# Tuning an antibody Fv against a SpoIIAA-like protein

The target was a SpoIIAA-like protein from Cytophagales, possibly one domain of a longer chain. Its binding site was a helical stretch carrying hydrophobic, polar and basic side chains, together with the neighbouring strand and loops.

Target sequence: MKKEFKRPNGKEIYVTITFEKANDLVYVDWNGFLTVDQVKAGSEELLKIIKEVKCNKVLVDNRKVSGPWQAANEWYQTDWNPRAAKEGLSDMAVIMSDNIFTQLSLQGFTKATKGAYTVAIFNSEPDARKWLKEQVAVAK

Starting Fv: VH: QVQLQQSGAELVKPGASVKLSCKASGYDIDDLFIQWVKQRPGQGLEWIGEILPQFHYKNYNQKFKGKATLTVDTSSSTAYMQLSSLTSEDSAVYYCANIDEFNIYWGQGTTLTVSS VL: DVVMTQTPLSLPVSLGDQASISCRSSQSLLDADGINYLHWYLQKPGQSPKLLIYKASELASGVPDRFSGSGSGTDFTLKISRVEAEDLGVYFCSQLLNAPITFGGGTKLEIK

This is the structural model for those sequences.
Amino acid sequence: MKKEFKRPNGKEIYVTITFEKANDLVYVDWNGFLTVDQVKAGSEELLKIIKEVKCNKVLVDNRKVSGPWQAANEWYQTDWNPRAAKEGLSDMAVIMSDNIFTQLSLQGFTKATKGAYTVAIFNSEPDARKWLKEQVAVAK
Amino acid sequence: QVQLQQSGAELVKPGASVKLSCKASGYDIDDLFIQWVKQRPGQGLEWIGEILPQFHYKNYNQKFKGKATLTVDTSSSTAYMQLSSLTSEDSAVYYCANIDEFNIYWGQGTTLTVSS
Amino acid sequence: DVVMTQTPLSLPVSLGDQASISCRSSQSLLDADGINYLHWYLQKPGQSPKLLIYKASELASGVPDRFSGSGSGTDFTLKISRVEAEDLGVYFCSQLLNAPITFGGGTKLEIK
Repeated sequence: MKKEFKRPNGKEIYVTITFEKANDLVYVDWNGFLTVDQVKAGSEELLKIIKEVKCNKVLVDNRKVSGPWQAANEWYQTDWNPRAAKEGLSDMAVIMSDNIFTQLSLQGFTKATKGAYTVAIFNSEPDARKWLKEQVAVAK
Repeated sequence: QVQLQQSGAELVKPGASVKLSCKASGYDIDDLFIQWVKQRPGQGLEWIGEILPQFHYKNYNQKFKGKATLTVDTSSSTAYMQLSSLTSEDSAVYYCANIDEFNIYWGQGTTLTVSS
Repeated sequence: DVVMTQTPLSLPVSLGDQASISCRSSQSLLDADGINYLHWYLQKPGQSPKLLIYKASELASGVPDRFSGSGSGTDFTLKISRVEAEDLGVYFCSQLLNAPITFGGGTKLEIK
């Protein structure tokens, strides 16, 4: 399964979400400048896919991301993260961006996610995938 | 308001290793995004690398891979940088820093002198 | 890596003069949010750098209004309308848009 989502004002894809059945993970490929609204919208689509395929592992690719979406972190903490954990999300690996504001937004995200599910951040795709493969789901 | 207190000056011989420390106060070090910067006399500032203490994230300037190793001890709120195989080119002031959207919040610096 | 080029390397002045320092980047520092992620620091002898101006033009807290920053994209300028003794030291521009964080080579503001 692969779903692509486009920006409101253009034809550009800002996030692609793929269920990798062979790897038992959902791959989330974010692209370009991300606003708070786009992060929330894409995260809602991710949650729908997690619920549909019943996958506990997510690989998030931020390597092509820019923008200061840190203001979404309160929403993640109080709304999205509890819902995602309830649907069975246990482990998320994030491939970091070179963009400083994405790095700072993600730092805030990892704090906002503490206690909901496990988040780890990597500077390479192979390391992120290896870590996810080694994780054992925590039953709730 | 974060305060970063760095270890004192070091005088070491070529070929040795040294471990520089950076203690955070006023904040949990897990709340910081720690940067390391080198400044040689009469030269500019060079970014060495960064560490997000709570997670498995480190990123190094290619020039410092194999030279610098970044670690954190969260129980002591202390970040560390180990420099290996020291040469005279490693003589510099080393800063740890925290970064936010607008600023770099510098420690006071540690002077390293590599001398035979 | 984003290359930052500062000119001049040395700027001798008399007290009360205007001073102007240029910084150019190899890539645009104007992000899609319309903000220039270019900052200016002053480093006095034996001290760590201190923030003067962020986002190319915003004065940091406690910085006198004789300092101003301007420019966009790849070309930026720091100006001091009337140099005082406390303004002497080395000025650095820095980009905080992408890792690795990179710095200009510095401009030494010194008395003639």

All structures and binding changes here were computed with a model, and none was measured. Binder residues carry HC or LC for heavy or light chain, and residues without that prefix are the target's. Numbering is sequential along each chain, and "the template" means the best design at the time.

In the starting model, the HC loops lay against target Gln103, Gln107, Thr110 and Lys111 and reached the strand around Ile121. The LC loops covered target Phe33 and Phe101 and made main-chain hydrogen bonds with Asp98 and Ile100.

## 1. LC A99Y

The predicted verdict on LC A99Y was a loss. LC Ala99, in CDR-L3, had paired backbone to backbone with target Asp98, but with tyrosine the complex could not be placed reliably. Such a bond holds two chains close together, so a rigid aromatic ring may have been hard to accommodate.

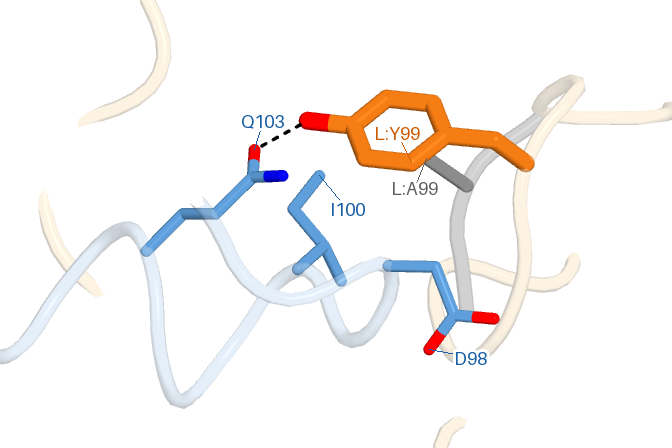
LC A99Y, with the old side chain in gray, the new one in orange, and target Asp98, Ile100 and Gln103 in blue. Here and below, any dashes link polar atoms that lie close in one sampled model; only those that persist from model to model count as bonds in the text.

## 2. LC A99D

For LC A99D, the model's call was worse binding. The alanine's backbone link to Asp98 again gave way to an uncertain binding mode. Aspartate is fairly small, so the likelier problem was a negative charge beside the target's own aspartate.

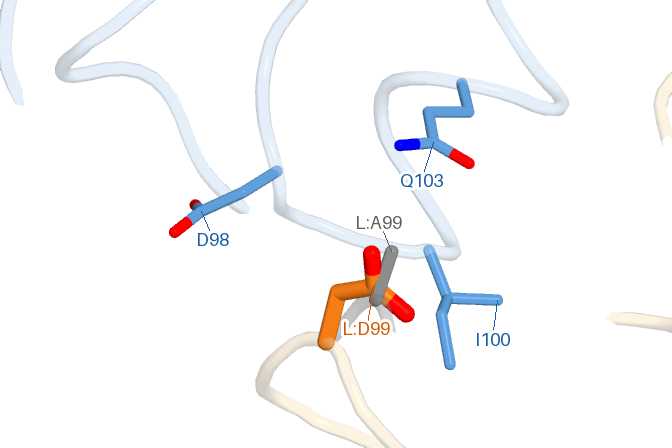
LC A99D near target Asp98, Ile100 and Gln103.

## 3. HC F33S/L52H/E101S and LC L97F

HC F33S/L52H/E101S with LC L97F seemed to leave predicted affinity lower. In the template, HC Phe33 rested on Gln103, HC Leu52 on Gln107, and both HC Glu101 and LC Leu97 on Phe101. LC Leu97 also shared a backbone hydrogen bond with Ile100.

No dependable arrangement emerged for the variant. Altering four packing residues at once probably disturbed too much surface, though none could be blamed individually.

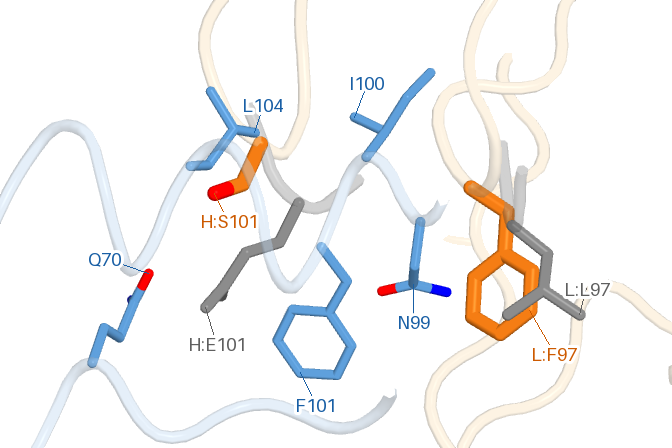
LC L97F and HC E101S with target Gln70, Asn99, Ile100, Phe101 and Leu104.

## 4. HC D100N and LC D33N/Y37A/A99D

In modelled binding, HC D100N with LC D33N/Y37A/A99D was inferior to the template. Beforehand, HC Asp100 grazed Leu104, LC Asp33 lay against target Phe33, LC Tyr37 met Phe101, and LC Ala99 bonded to Asp98. The new complex was too uncertain to read contacts from. LC A99D had already fared badly alone, and removing an aromatic partner of Phe101 may have added to the cost.

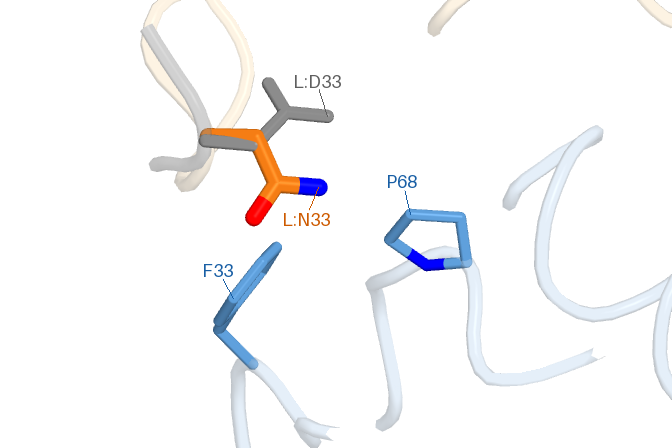
LC D33N near target Phe33 and Pro68, with the variant laid onto the earlier design's pose.

## 5. HC F33Y

HC F33Y was tried, and binding dropped, per the model. HC Phe33, in CDR-H1, had packed against Gln103, whereas the tyrosine variant found no convincing placement. A buried hydroxyl needs room and a hydrogen-bond partner, which this background perhaps did not supply. The starting Fv remained the template.

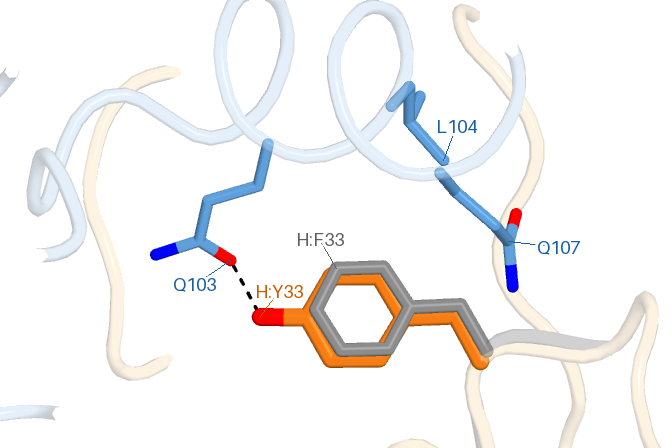
HC F33Y with target Gln103, Leu104 and Gln107.

## 6. HC Q54Y

HC Q54Y greatly improved predicted binding. HC Gln54, in CDR-H2, had only brushed Lys111 and Lys114, while tyrosine settled against Thr110 and Lys114. A broad ring suits a threonine methyl group and the aliphatic stem of a lysine, so it plausibly covered surface that had gone unused.

CDR-H1 adjusted too. HC Asp28 gained a salt bridge with Lys114, and HC Asp31 exchanged its contacts with Gln107 and Lys111 for packing and a hydrogen bond at Thr110. This variant became the template.

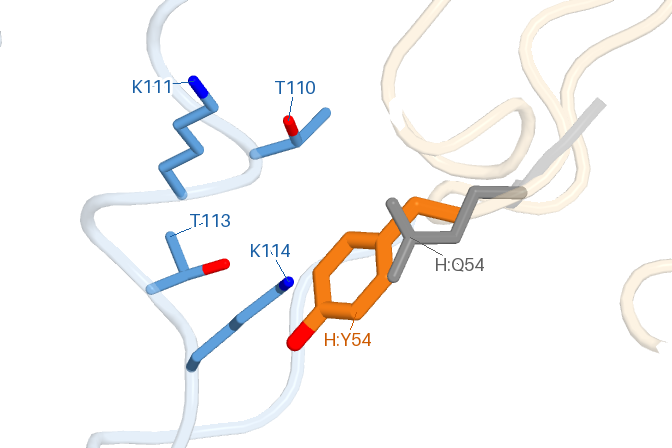
HC Q54Y with target Thr110, Lys111, Thr113 and Lys114.

## 7. HC F33N

The computed verdict on HC F33N was a loss. In the new template, HC Phe33 touched Met96, Gln103 and Gln107 and made a backbone hydrogen bond to Gln107. Asparagine merely skimmed Ile100 and Leu104, and the Fv shifted on the target.

HC Asp28 lost Lys114, and HC Asp31 left Thr110 for a salt bridge with Lys111. New packing of HC Leu52 on Gln103 and HC Tyr54 on Gln107 did not make up the difference, suggesting that the ring had helped seat the heavy chain.

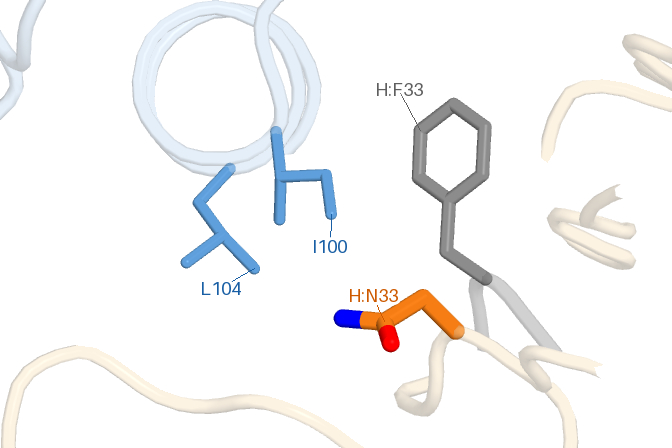
HC F33N near target Ile100 and Leu104, with the old binder laid onto the new pose.

## 8. HC L52S

For HC L52S, the call was worse predicted binding. HC Leu52 had leaned on Thr110, but serine kept no lasting contact. The Fv moved again, with the same changes at HC Asp28, Asp31 and Tyr54 as in variant 7, and HC Phe33 picked up Leu104. Serine was probably too short and polar to support the loop against the helix.

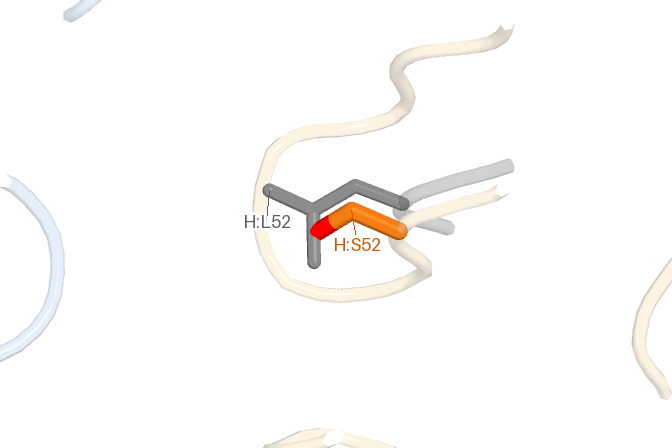
HC L52S with the old binder laid onto the new pose and no target residue close enough to draw.

## 9. HC D100E and LC A32G/N98Q/A99L

HC D100E with LC A32G/N98Q/A99L appeared to leave computed affinity higher. LC Leu99 kept the backbone bond and packing at Asp98 and also reached Ile100. The other three did little directly: HC Glu100 lost a marginal touch on Leu104, LC Gly32 loosened the contact with target Phe33, and LC Gln98 only grazed Asp98.

Elsewhere, HC Phe102 gained Phe101, and LC Asp31 gained target Phe33 and a hydrogen bond to Ser66. HC Asp28 and Asp31 lost their links to Lys114 and Thr110, respectively.

Leucine is uncharged and more adaptable than tyrosine, which could explain the contrast with variants 1 and 2, but its contribution was not isolated. All four substitutions entered the template.

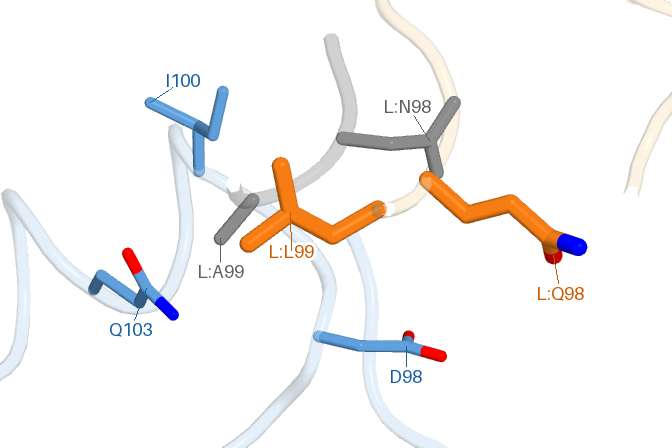
LC N98Q/A99L with target Asp98, Ile100 and Gln103.

## 10. HC I99R

In predicted binding, HC I99R made the Fv far inferior to the template. HC Ile99, in CDR-H3, had sat against target Ile100, and with arginine the model could not settle on a complex. The likely cause was a long, charged side chain forced into a hydrophobic contact.

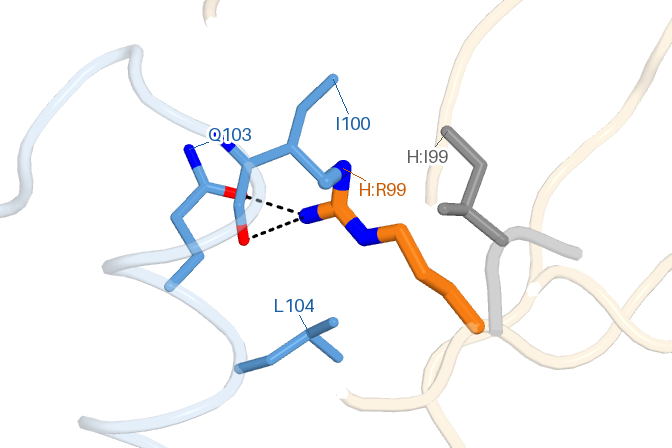
HC I99R with target Ile100, Gln103 and Leu104.

## 11. HC E50T

With HC E50T, binding fell, according to the model. HC Glu50 had hydrogen-bonded to Gln103, which threonine scarcely reached. HC Leu32 gained a backbone hydrogen bond to Gln107, but that apparently could not replace a carboxylate long enough to meet the Gln103 amide.

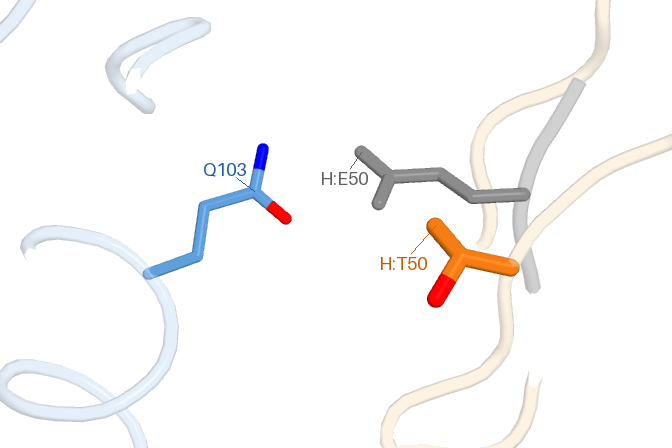
HC E50T beside target Gln103.

## 12. HC F33Y/Y54D/F55L and LC D33G

HC F33Y/Y54D/F55L with LC D33G had essentially no effect on predicted binding. HC Tyr33 kept Gln103 and Leu104, swapped Gln107 for Ile100, and hydrogen-bonded to Gln103. HC Asp54 traded packing on Thr110 and Lys111 for a salt bridge with Lys114, while HC Leu55 kept the phenylalanine's partners. LC Gly33 nearly let go of target Phe33, LC Asp31 lost its bond to Ser66, and HC Leu32 gained a backbone bond to Gln107.

Gains and losses may have cancelled. HC F33Y, unfavorable in variant 5, was either tolerated in this setting or offset by its companions. The template stayed unchanged.

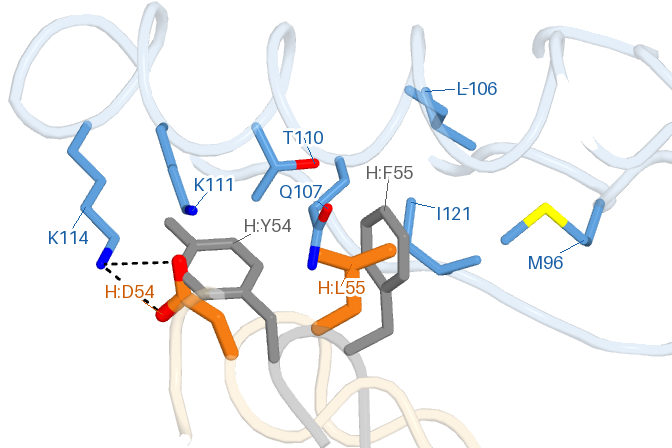
HC Y54D/F55L among target residues including Gln107, Thr110, Lys111, Lys114 and Ile121.

## 13. LC G32F

The modelled verdict on LC G32F was a large loss. Phenylalanine packed against target Phe33, which glycine had hardly touched, but LC Asp31 lost its own packing on that ring. This exchange alone did not explain so large a drop. CDR-L1 may have needed a small residue here to keep its shape.

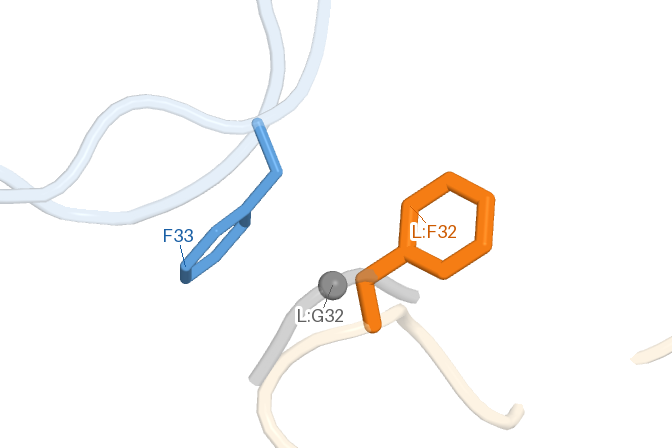
LC G32F beside target Phe33.

## 14. HC F55L

For HC F55L alone, the model's call was better binding. Both side chains packed against Gln107, Thr110 and Ile121, so the contacts offered no explanation. The smaller, branched leucine may have fitted more comfortably between helix and strand. The result also suggested that the other three substitutions in variant 12 had together cancelled a benefit. HC F55L was kept.

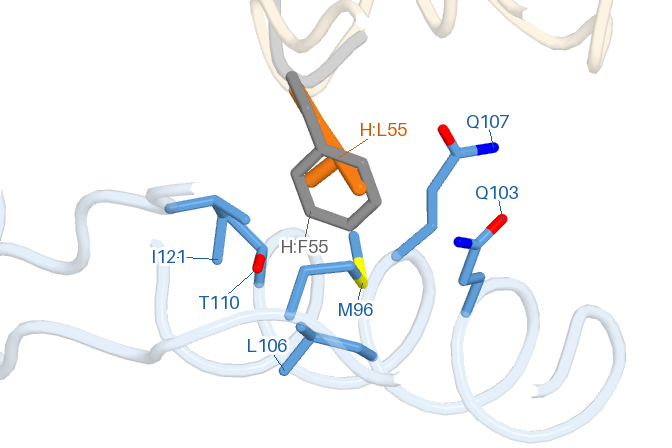
HC F55L among target residues including Met96, Gln107, Thr110 and Ile121.

## The resulting design and what the predictions favor

Variant 14 was the best design, with far better predicted binding than the start and a confidently modelled interface. It carried HC Q54Y/F55L/D100E and LC A32G/N98Q/A99L.

Final Fv: VH: QVQLQQSGAELVKPGASVKLSCKASGYDIDDLFIQWVKQRPGQGLEWIGEILPYLHYKNYNQKFKGKATLTVDTSSSTAYMQLSSLTSEDSAVYYCANIEEFNIYWGQGTTLTVSS VL: DVVMTQTPLSLPVSLGDQASISCRSSQSLLDGDGINYLHWYLQKPGQSPKLLIYKASELASGVPDRFSGSGSGTDFTLKISRVEAEDLGVYFCSQLLQLPITFGGGTKLEIK

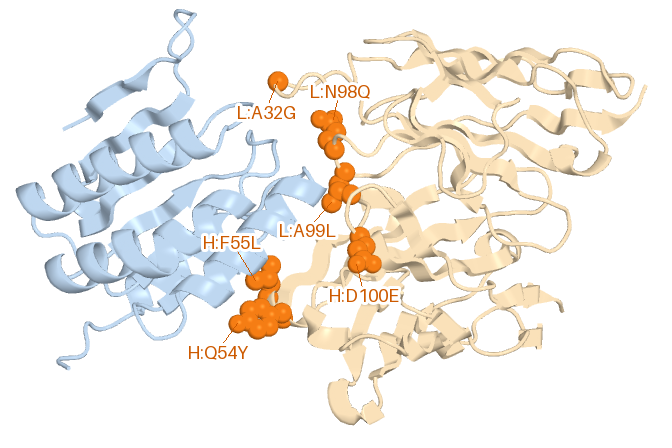
The whole final complex, with the target pale blue, the binder pale orange, and side chains that differ from the start as orange spheres.

Along the target helix from Gln103 to Lys111, the predictions favor substantial packing side chains: phenylalanine at HC 33, leucines at HC 52 and 55, and tyrosine at HC 54, which gave the largest gain. Polar support comes from a glutamate at HC 50 that reaches Gln103. The final model also has HC Asp31 paired with Lys111, and HC Tyr57 and Lys58 at the neighbouring strand and loop, although those three were never varied.

Around target Ile100 and Phe101, the predictions favor hydrophobic company, with HC Ile99 and LC Leu99 against the isoleucine and HC Phe102 and LC Tyr37 against the phenylalanine. LC Leu99 also preserves the backbone bond to Asp98, though it was tested only in combination. Near target Phe33, they favor a small residue at LC 32, leaving the contact to the flanking LC aspartates.

They disfavor arginine at HC 99, aspartate or tyrosine at LC 99, a bulky ring at LC 32, and short polar replacements at HC 33, 50 or 52.